# Side-chain changes in a minibinder against the FdxN element excision controlling factor protein

The target was the bacterial FdxN element excision controlling factor protein, or possibly one domain of it, and the binder was a 92-residue minibinder.

Target sequence: MDKLNHYRKIIHQILVPYSQIIYNNADIQNRLAFDPQNDQYLVISEGWQQNQRYHDCLIHLEIINEKIWVQCDNTEDGITKELLSAGIAKEDIVLGFHEPKIRQYTGFAVA

Starting binder sequence: SSELVSPPNRRFVDEILANHGAEAVAIIRRFLEEGRYSEEQRRYLEELARIAGKKPGSHSEADRDRAAELLAYFSGKSAGQELAFQLIDLLN

Here is the predicted structure of the unmutated complex.
């Protein structure tokens, strides 16, 4: 079985539900932006809140050297628990939003 | 523990609670004042500050477990990156 294709499937299963979230009191929606050929997986929150443009990255996952790099995670509860529960090994998860020297304290892979 | 997600830094949490509690409280309070957190996240930070503020050596196993859980929660997301960095920097 191909590990990378399994990981891509897990990423899809975890990220798609975020695009289905409905926000009360705001004209905001989450949009998926997947580039599987380059293993880039983004969820972008965009819209309008009180006449101001809202546009931010909610989640950015990337596969580098057979590991899942969490480049951005602005979710309430974090997505690493979902990755682990789906069977991804903690040694294959890198918290890319931390400086390299901080990663050694997180319990996930350094690189 | 039987959890699939292990606390990433139990040893480091124990060191912070034992030797850097007052400094940790000061950091957490500053982030509460300056940060943009949900009401639930604010409750988590208040709880972490309460645990860190206990007398050194008085922490129960439940206190240590809960502090590790809360630190893992914040260190696992982008919004907690600066908080995690400053708490971990106490070990240097």

The site on the target included a strand bearing Asp73, an acidic loop from Asn74 to Gly78, and a helix bearing Thr80 and Lys81. It also took in the loop residues Phe97, His98 and Glu99 and a helix presenting Lys101, Ile102 and Tyr105. All structures and changes in binding described here were computed, not measured. Each mutant was compared with the parent sequence, meaning the best design up to that point, and its changes were carried forward only where stated.

1. The first mutant had isoleucine in place of Glu40, in the binder's second helix. The starting design could not be placed reliably on the target, so the glutamate had no assignable partners. The mutant was predicted to be about as good a binder as the parent sequence, and its placement was also uncertain.

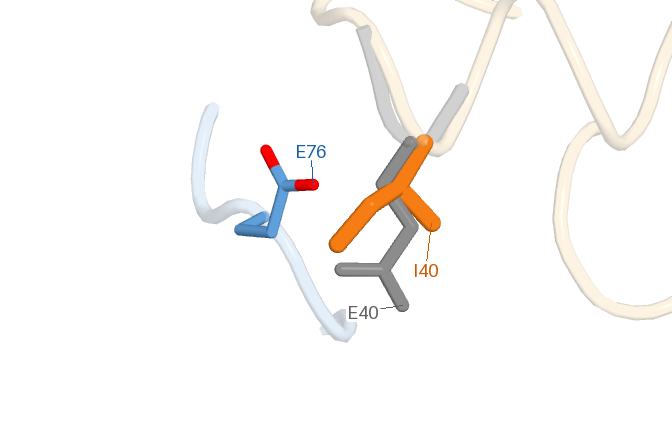
Isoleucine (orange) in place of binder Glu40 (gray), with target Glu76 (blue). Throughout, dashed lines are the polar contacts of just the one model drawn; the text counts only contacts that most of the models share.

2. Arginine was put in place of the neighbouring Gln41, whose contacts were likewise unknown. The computed outcome was a decline in binding. No dependable structure emerged to explain it.

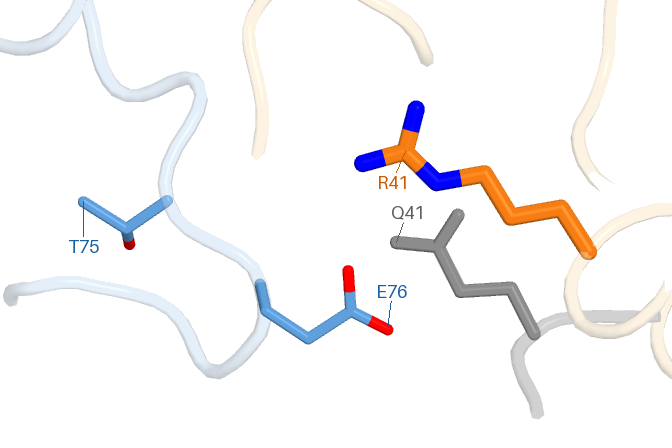
Arginine in place of binder Gln41, with target Thr75 and Glu76.

3. The binder's fourth helix received phenylalanine in place of Gln81, which had no established partners. With this change, the binder was expected to bind less tightly. An aromatic ring had replaced a polar amide, but its surroundings remained unresolved.

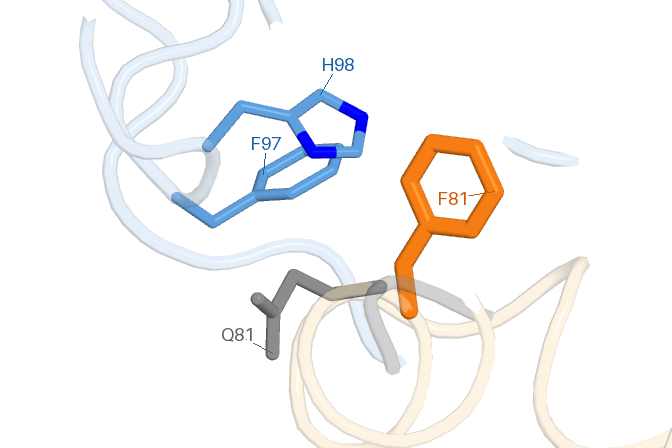
Phenylalanine in place of binder Gln81, with target Phe97 and His98.

4. The same helix received leucine in place of Ala79 and histidine in place of Leu91, both of unknown contacts. This mutant was modelled as a worse binder than the parent sequence. It found no clear position, and neither change could be blamed individually.

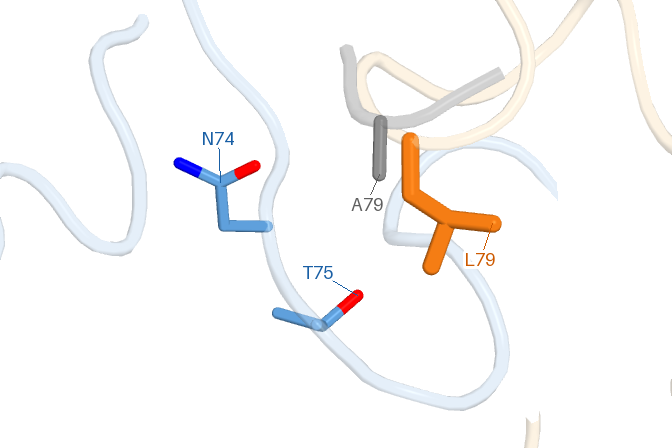
Leucine in place of binder Ala79, with target Asn74 and Thr75.

5. Tyrosine in place of Phe12, in the binder's first helix, was combined with isoleucine in place of Phe85, in the fourth. Neither ring could be located against the target. Predicted binding was essentially unchanged, and the arrangement of the complex stayed in doubt.

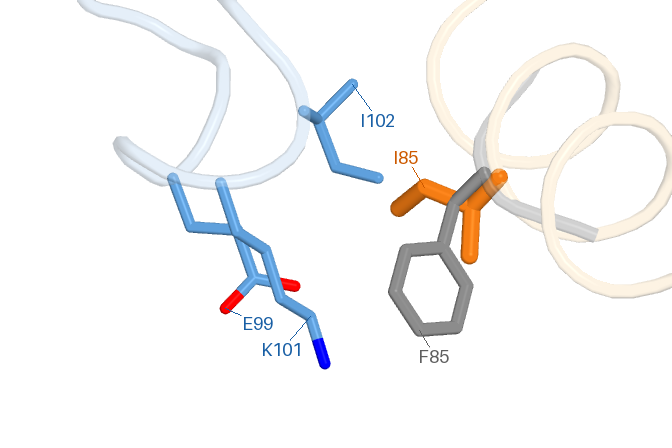
Isoleucine in place of binder Phe85, with target Glu99, Lys101 and Ile102.

6. Asparagine was put in place of Pro8, a residue of the binder's first helix with undefined partners. The binder was expected to hold about as tightly as before. Removing proline's backbone constraint left its orientation unsettled.

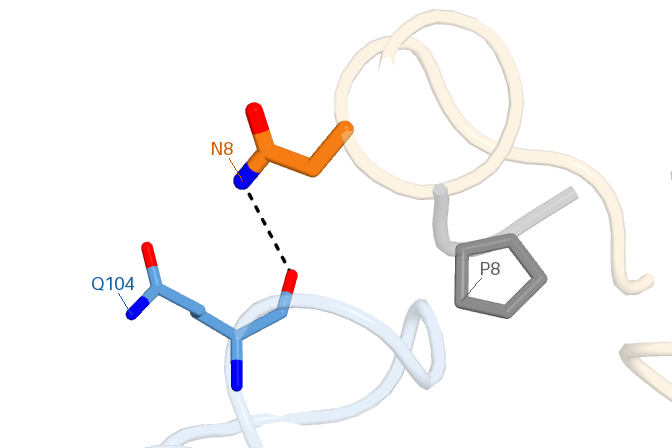
Asparagine in place of binder Pro8, with target Gln104 and the old binder superposed on the new pose.

7. A binder loop received isoleucine in place of Lys77, whose contacts were also undetermined. This mutant was predicted to be a far better binder and became the parent sequence. The complex now had a defined arrangement, with Ile77 lightly brushing target Asp73, Phe97 and the loop from Thr75 to Gly78. Such slight contacts hardly explained the gain, although a stiff, branched, nonpolar side chain may have shaped the binder loop to fit.

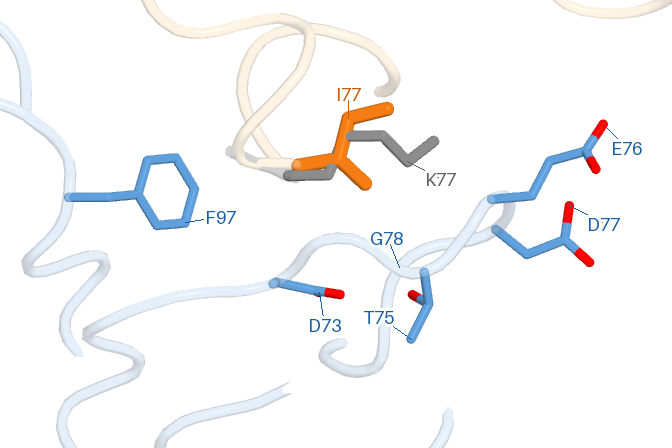
Isoleucine in place of binder Lys77, with target Asp73, Thr75 to Gly78, and Phe97.

8. Valine was put in place of Ile77, which bordered the target's acidic loop and Phe97. The computed outcome was a steep decline in binding, and the defined arrangement disappeared. Valine branches like isoleucine but has one carbon fewer, suggesting that branching alone was insufficient.

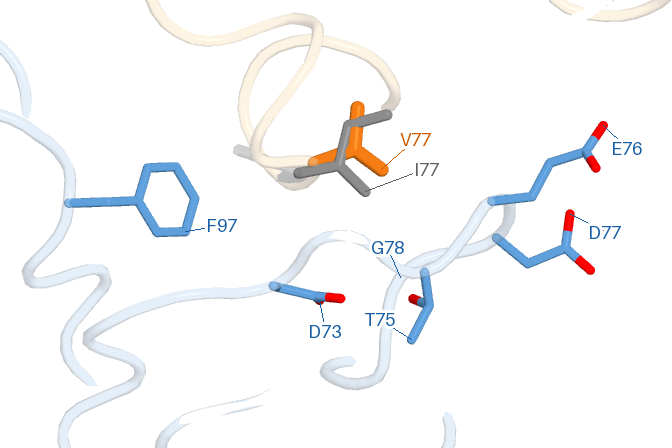
Valine in place of binder Ile77, superposed on the earlier pose, with target Asp73, Thr75 to Gly78, and Phe97.

9. Methionine in place of Ile77, beside that same loop, was paired with valine in place of Phe85, which rested against target Glu99, Lys101 and Ile102. The binder was expected to bind far less tightly, and could no longer be positioned reliably. Flexible methionine may have lacked isoleucine's shape, but its effect could not be separated from the loss of the ring.

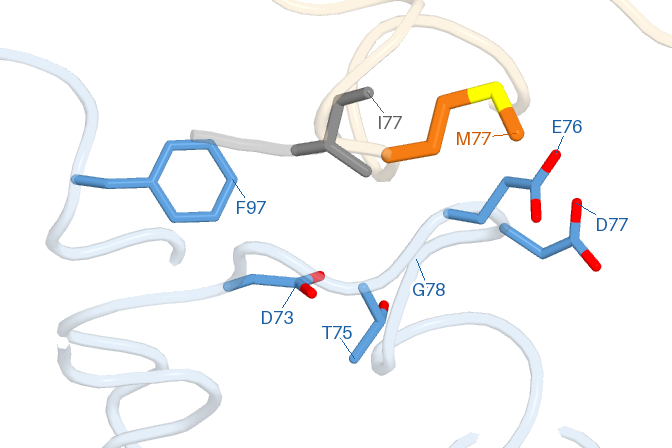
Methionine in place of binder Ile77, with target Asp73, Thr75 to Gly78, and Phe97.

10. The binder's third helix received leucine in place of Ser75 and asparagine in place of Gly76. The serine's backbone had hydrogen-bonded to target His98, while the glycine grazed target Asp73, Leu95 and Phe97. The mutant was modelled as a far better binder and became the parent sequence. Leu75 kept the backbone bond, and Asn76 formed a hydrogen bond to target Thr80. Binder Leu4 now met target Lys81, and binder Pro8 and Leu91 met target Tyr105, although binder Tyr73 lost its packing against target Asp77. The new bond and broader contact probably helped, but neither change was tested alone.

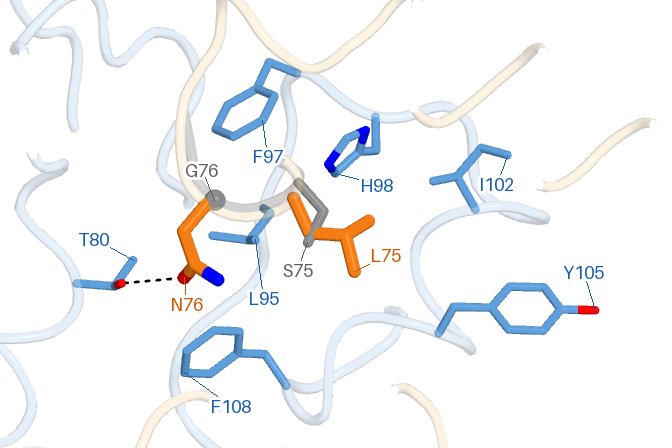
Leucine and asparagine in place of binder Ser75 and Gly76, with target residues including Thr80, Phe97, His98 and Tyr105.

11. Lysine was put in place of Glu40, whose negative charge lay near target Glu76 and Asp77. Predicted binding showed no appreciable change. Lys40 formed a salt bridge with target Asp77, and binder Ser38 and Gln41 engaged target Glu76. However, binder Pro8 lost its packing with target Tyr105, and binder Asn76 its bond to target Thr80, perhaps cancelling the benefit.

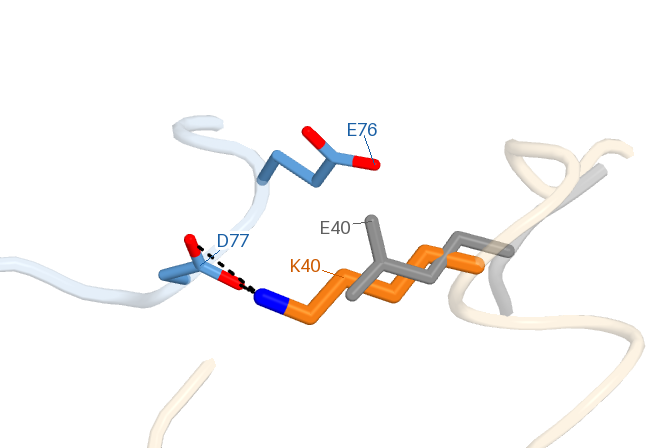
Lysine in place of binder Glu40, with target Glu76 and Asp77.

12. The binder's first helix received leucine in place of Asn9, which had hydrogen-bonded to the backbone of target Thr106. The mutant was expected to bind more tightly and became the parent sequence. Leu9 only skimmed target Tyr105, so the benefit was probably indirect. Binder Ser6 bonded to that tyrosine's backbone, the backbone of binder Glu3 bonded to target Lys90, and binder Leu75 settled against target His98, while binder Leu91 no longer lay against Tyr105.

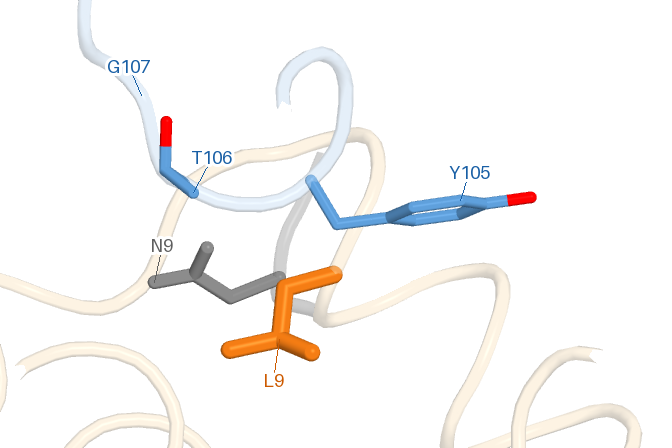
Leucine in place of binder Asn9, with target Tyr105, Thr106 and Gly107.

13. The binder's fourth helix received glutamine in place of Ser78 and arginine in place of Ile88. The serine had bonded to the backbone of target Asp73 through both main chain and hydroxyl, and the isoleucine had leaned on target Ile102 and Tyr105. The mutant was predicted to be a worse binder than the parent sequence. Both positions kept their contacts and added others, including a bond from Arg88 to target Tyr105. Binder Glu3, Leu4 and Ser6 lost theirs, however, suggesting that the longer side chains shifted the binder.

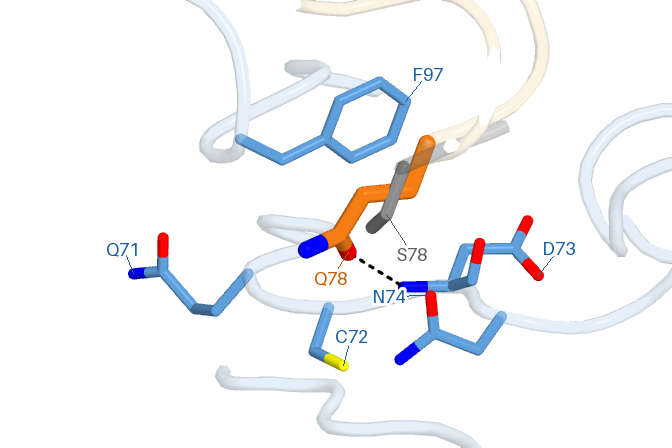
Glutamine in place of binder Ser78, with target Gln71 to Asn74 and Phe97.

14. Arginines were put in place of Gln41, which just reached target Glu76, and Phe85, which covered target Glu99, Lys101 and Ile102. Computed binding remained about the same. Arg41 made a salt bridge with target Glu76 and bonded to the backbone of that loop, whereas Arg85 made only glancing contact. Binder Glu40 lay close to the loop's acids, and repulsion may have offset the new bonds.

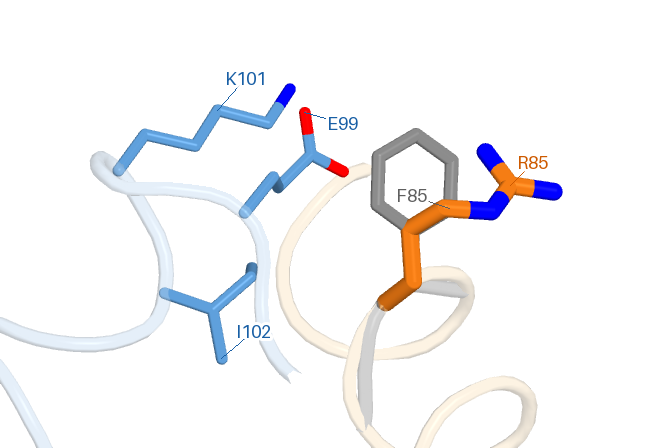
Arginine in place of binder Phe85, with target Glu99, Lys101 and Ile102.

15. Tyrosine was put in place of Leu75, which nestled against target His98 and Tyr105. With this change, the binder was expected to bind less tightly. Tyr75 retained the backbone bond and the Tyr105 contact but lost the packing against His98, perhaps because a large, flat ring fitted less well.

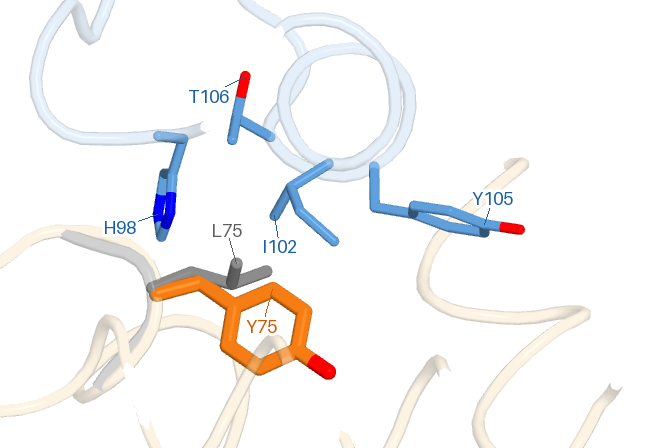
Tyrosine in place of binder Leu75, with target His98, Ile102, Tyr105 and Thr106.

16. Arginine in place of Phe85 was tested alone, removing the ring from target Glu99, Lys101 and Ile102. The mutant was modelled as about as good a binder as the parent sequence. Arg85 scarcely reached Glu99 and Ile102, so the ring appeared dispensable. By comparison, Arg41 had apparently added little in mutant 14.

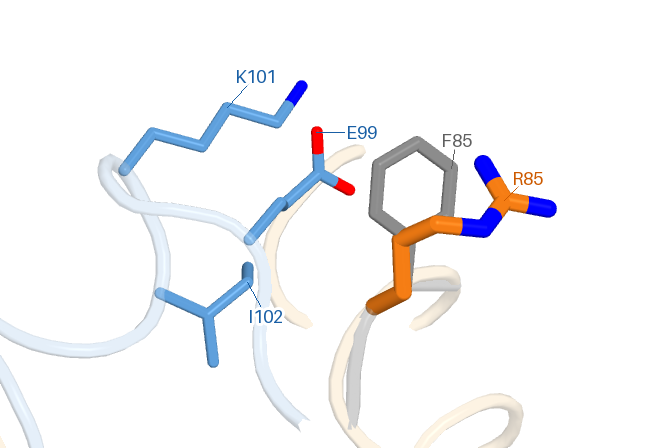
Arginine in place of binder Phe85 as a single change, with target Glu99, Lys101 and Ile102.

17. Leucine was put in place of Ser6, a binder loop residue hydrogen-bonded to the backbone of target Tyr105. The predicted outcome was a decline in binding. Lacking a hydroxyl, Leu6 merely brushed target Gly107, and binder Glu3, Leu4 and Leu75 also lost contacts. The serine had probably helped to anchor the binder's amino-terminal segment.

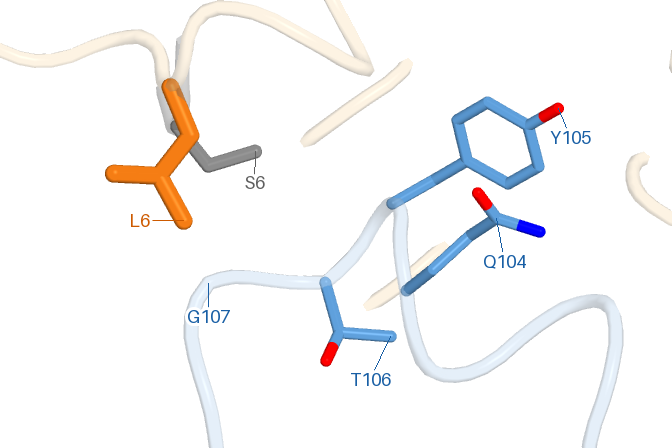
Leucine in place of binder Ser6, with target Gln104 to Gly107.

The best design was mutant 12, carrying Leu9, Leu75, Asn76 and Ile77. It was predicted to bind far better than the starting design, through a confidently modelled interface.

Final binder sequence: SSELVSPPLRRFVDEILANHGAEAVAIIRRFLEEGRYSEEQRRYLEELARIAGKKPGSHSEADRDRAAELLAYFLNISAGQELAFQLIDLLN

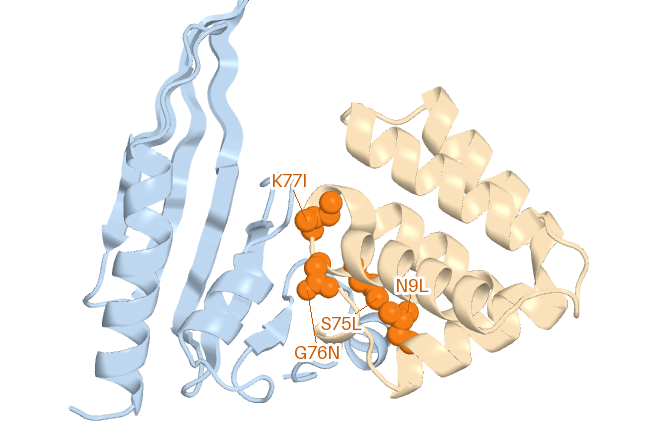
The final complex, with the target pale blue, the binder pale orange and side chains differing from the start as orange spheres.

The predictions favoured an interface centred on binder positions 75 to 78: leucine against target His98 and Tyr105, asparagine bonding to target Thr80, isoleucine beside the acidic loop, and a small serine pairing with the backbone of target Asp73. They also favoured nonpolar binder residues around target Tyr105 (Pro8, Leu9, Phe12 and Ile88), with a hydroxyl at binder position 6 to bond to its backbone.

In the binder, the predictions disfavoured lysine or valine at 77, tyrosine at 75 and leucine at 6. Methionine at 77 and longer side chains at 78 and 88 were also disfavoured, though tested only in double mutants. Position 85 tolerated arginine, and mutants with added salt bridges to the target's acidic loop brought no predicted gain.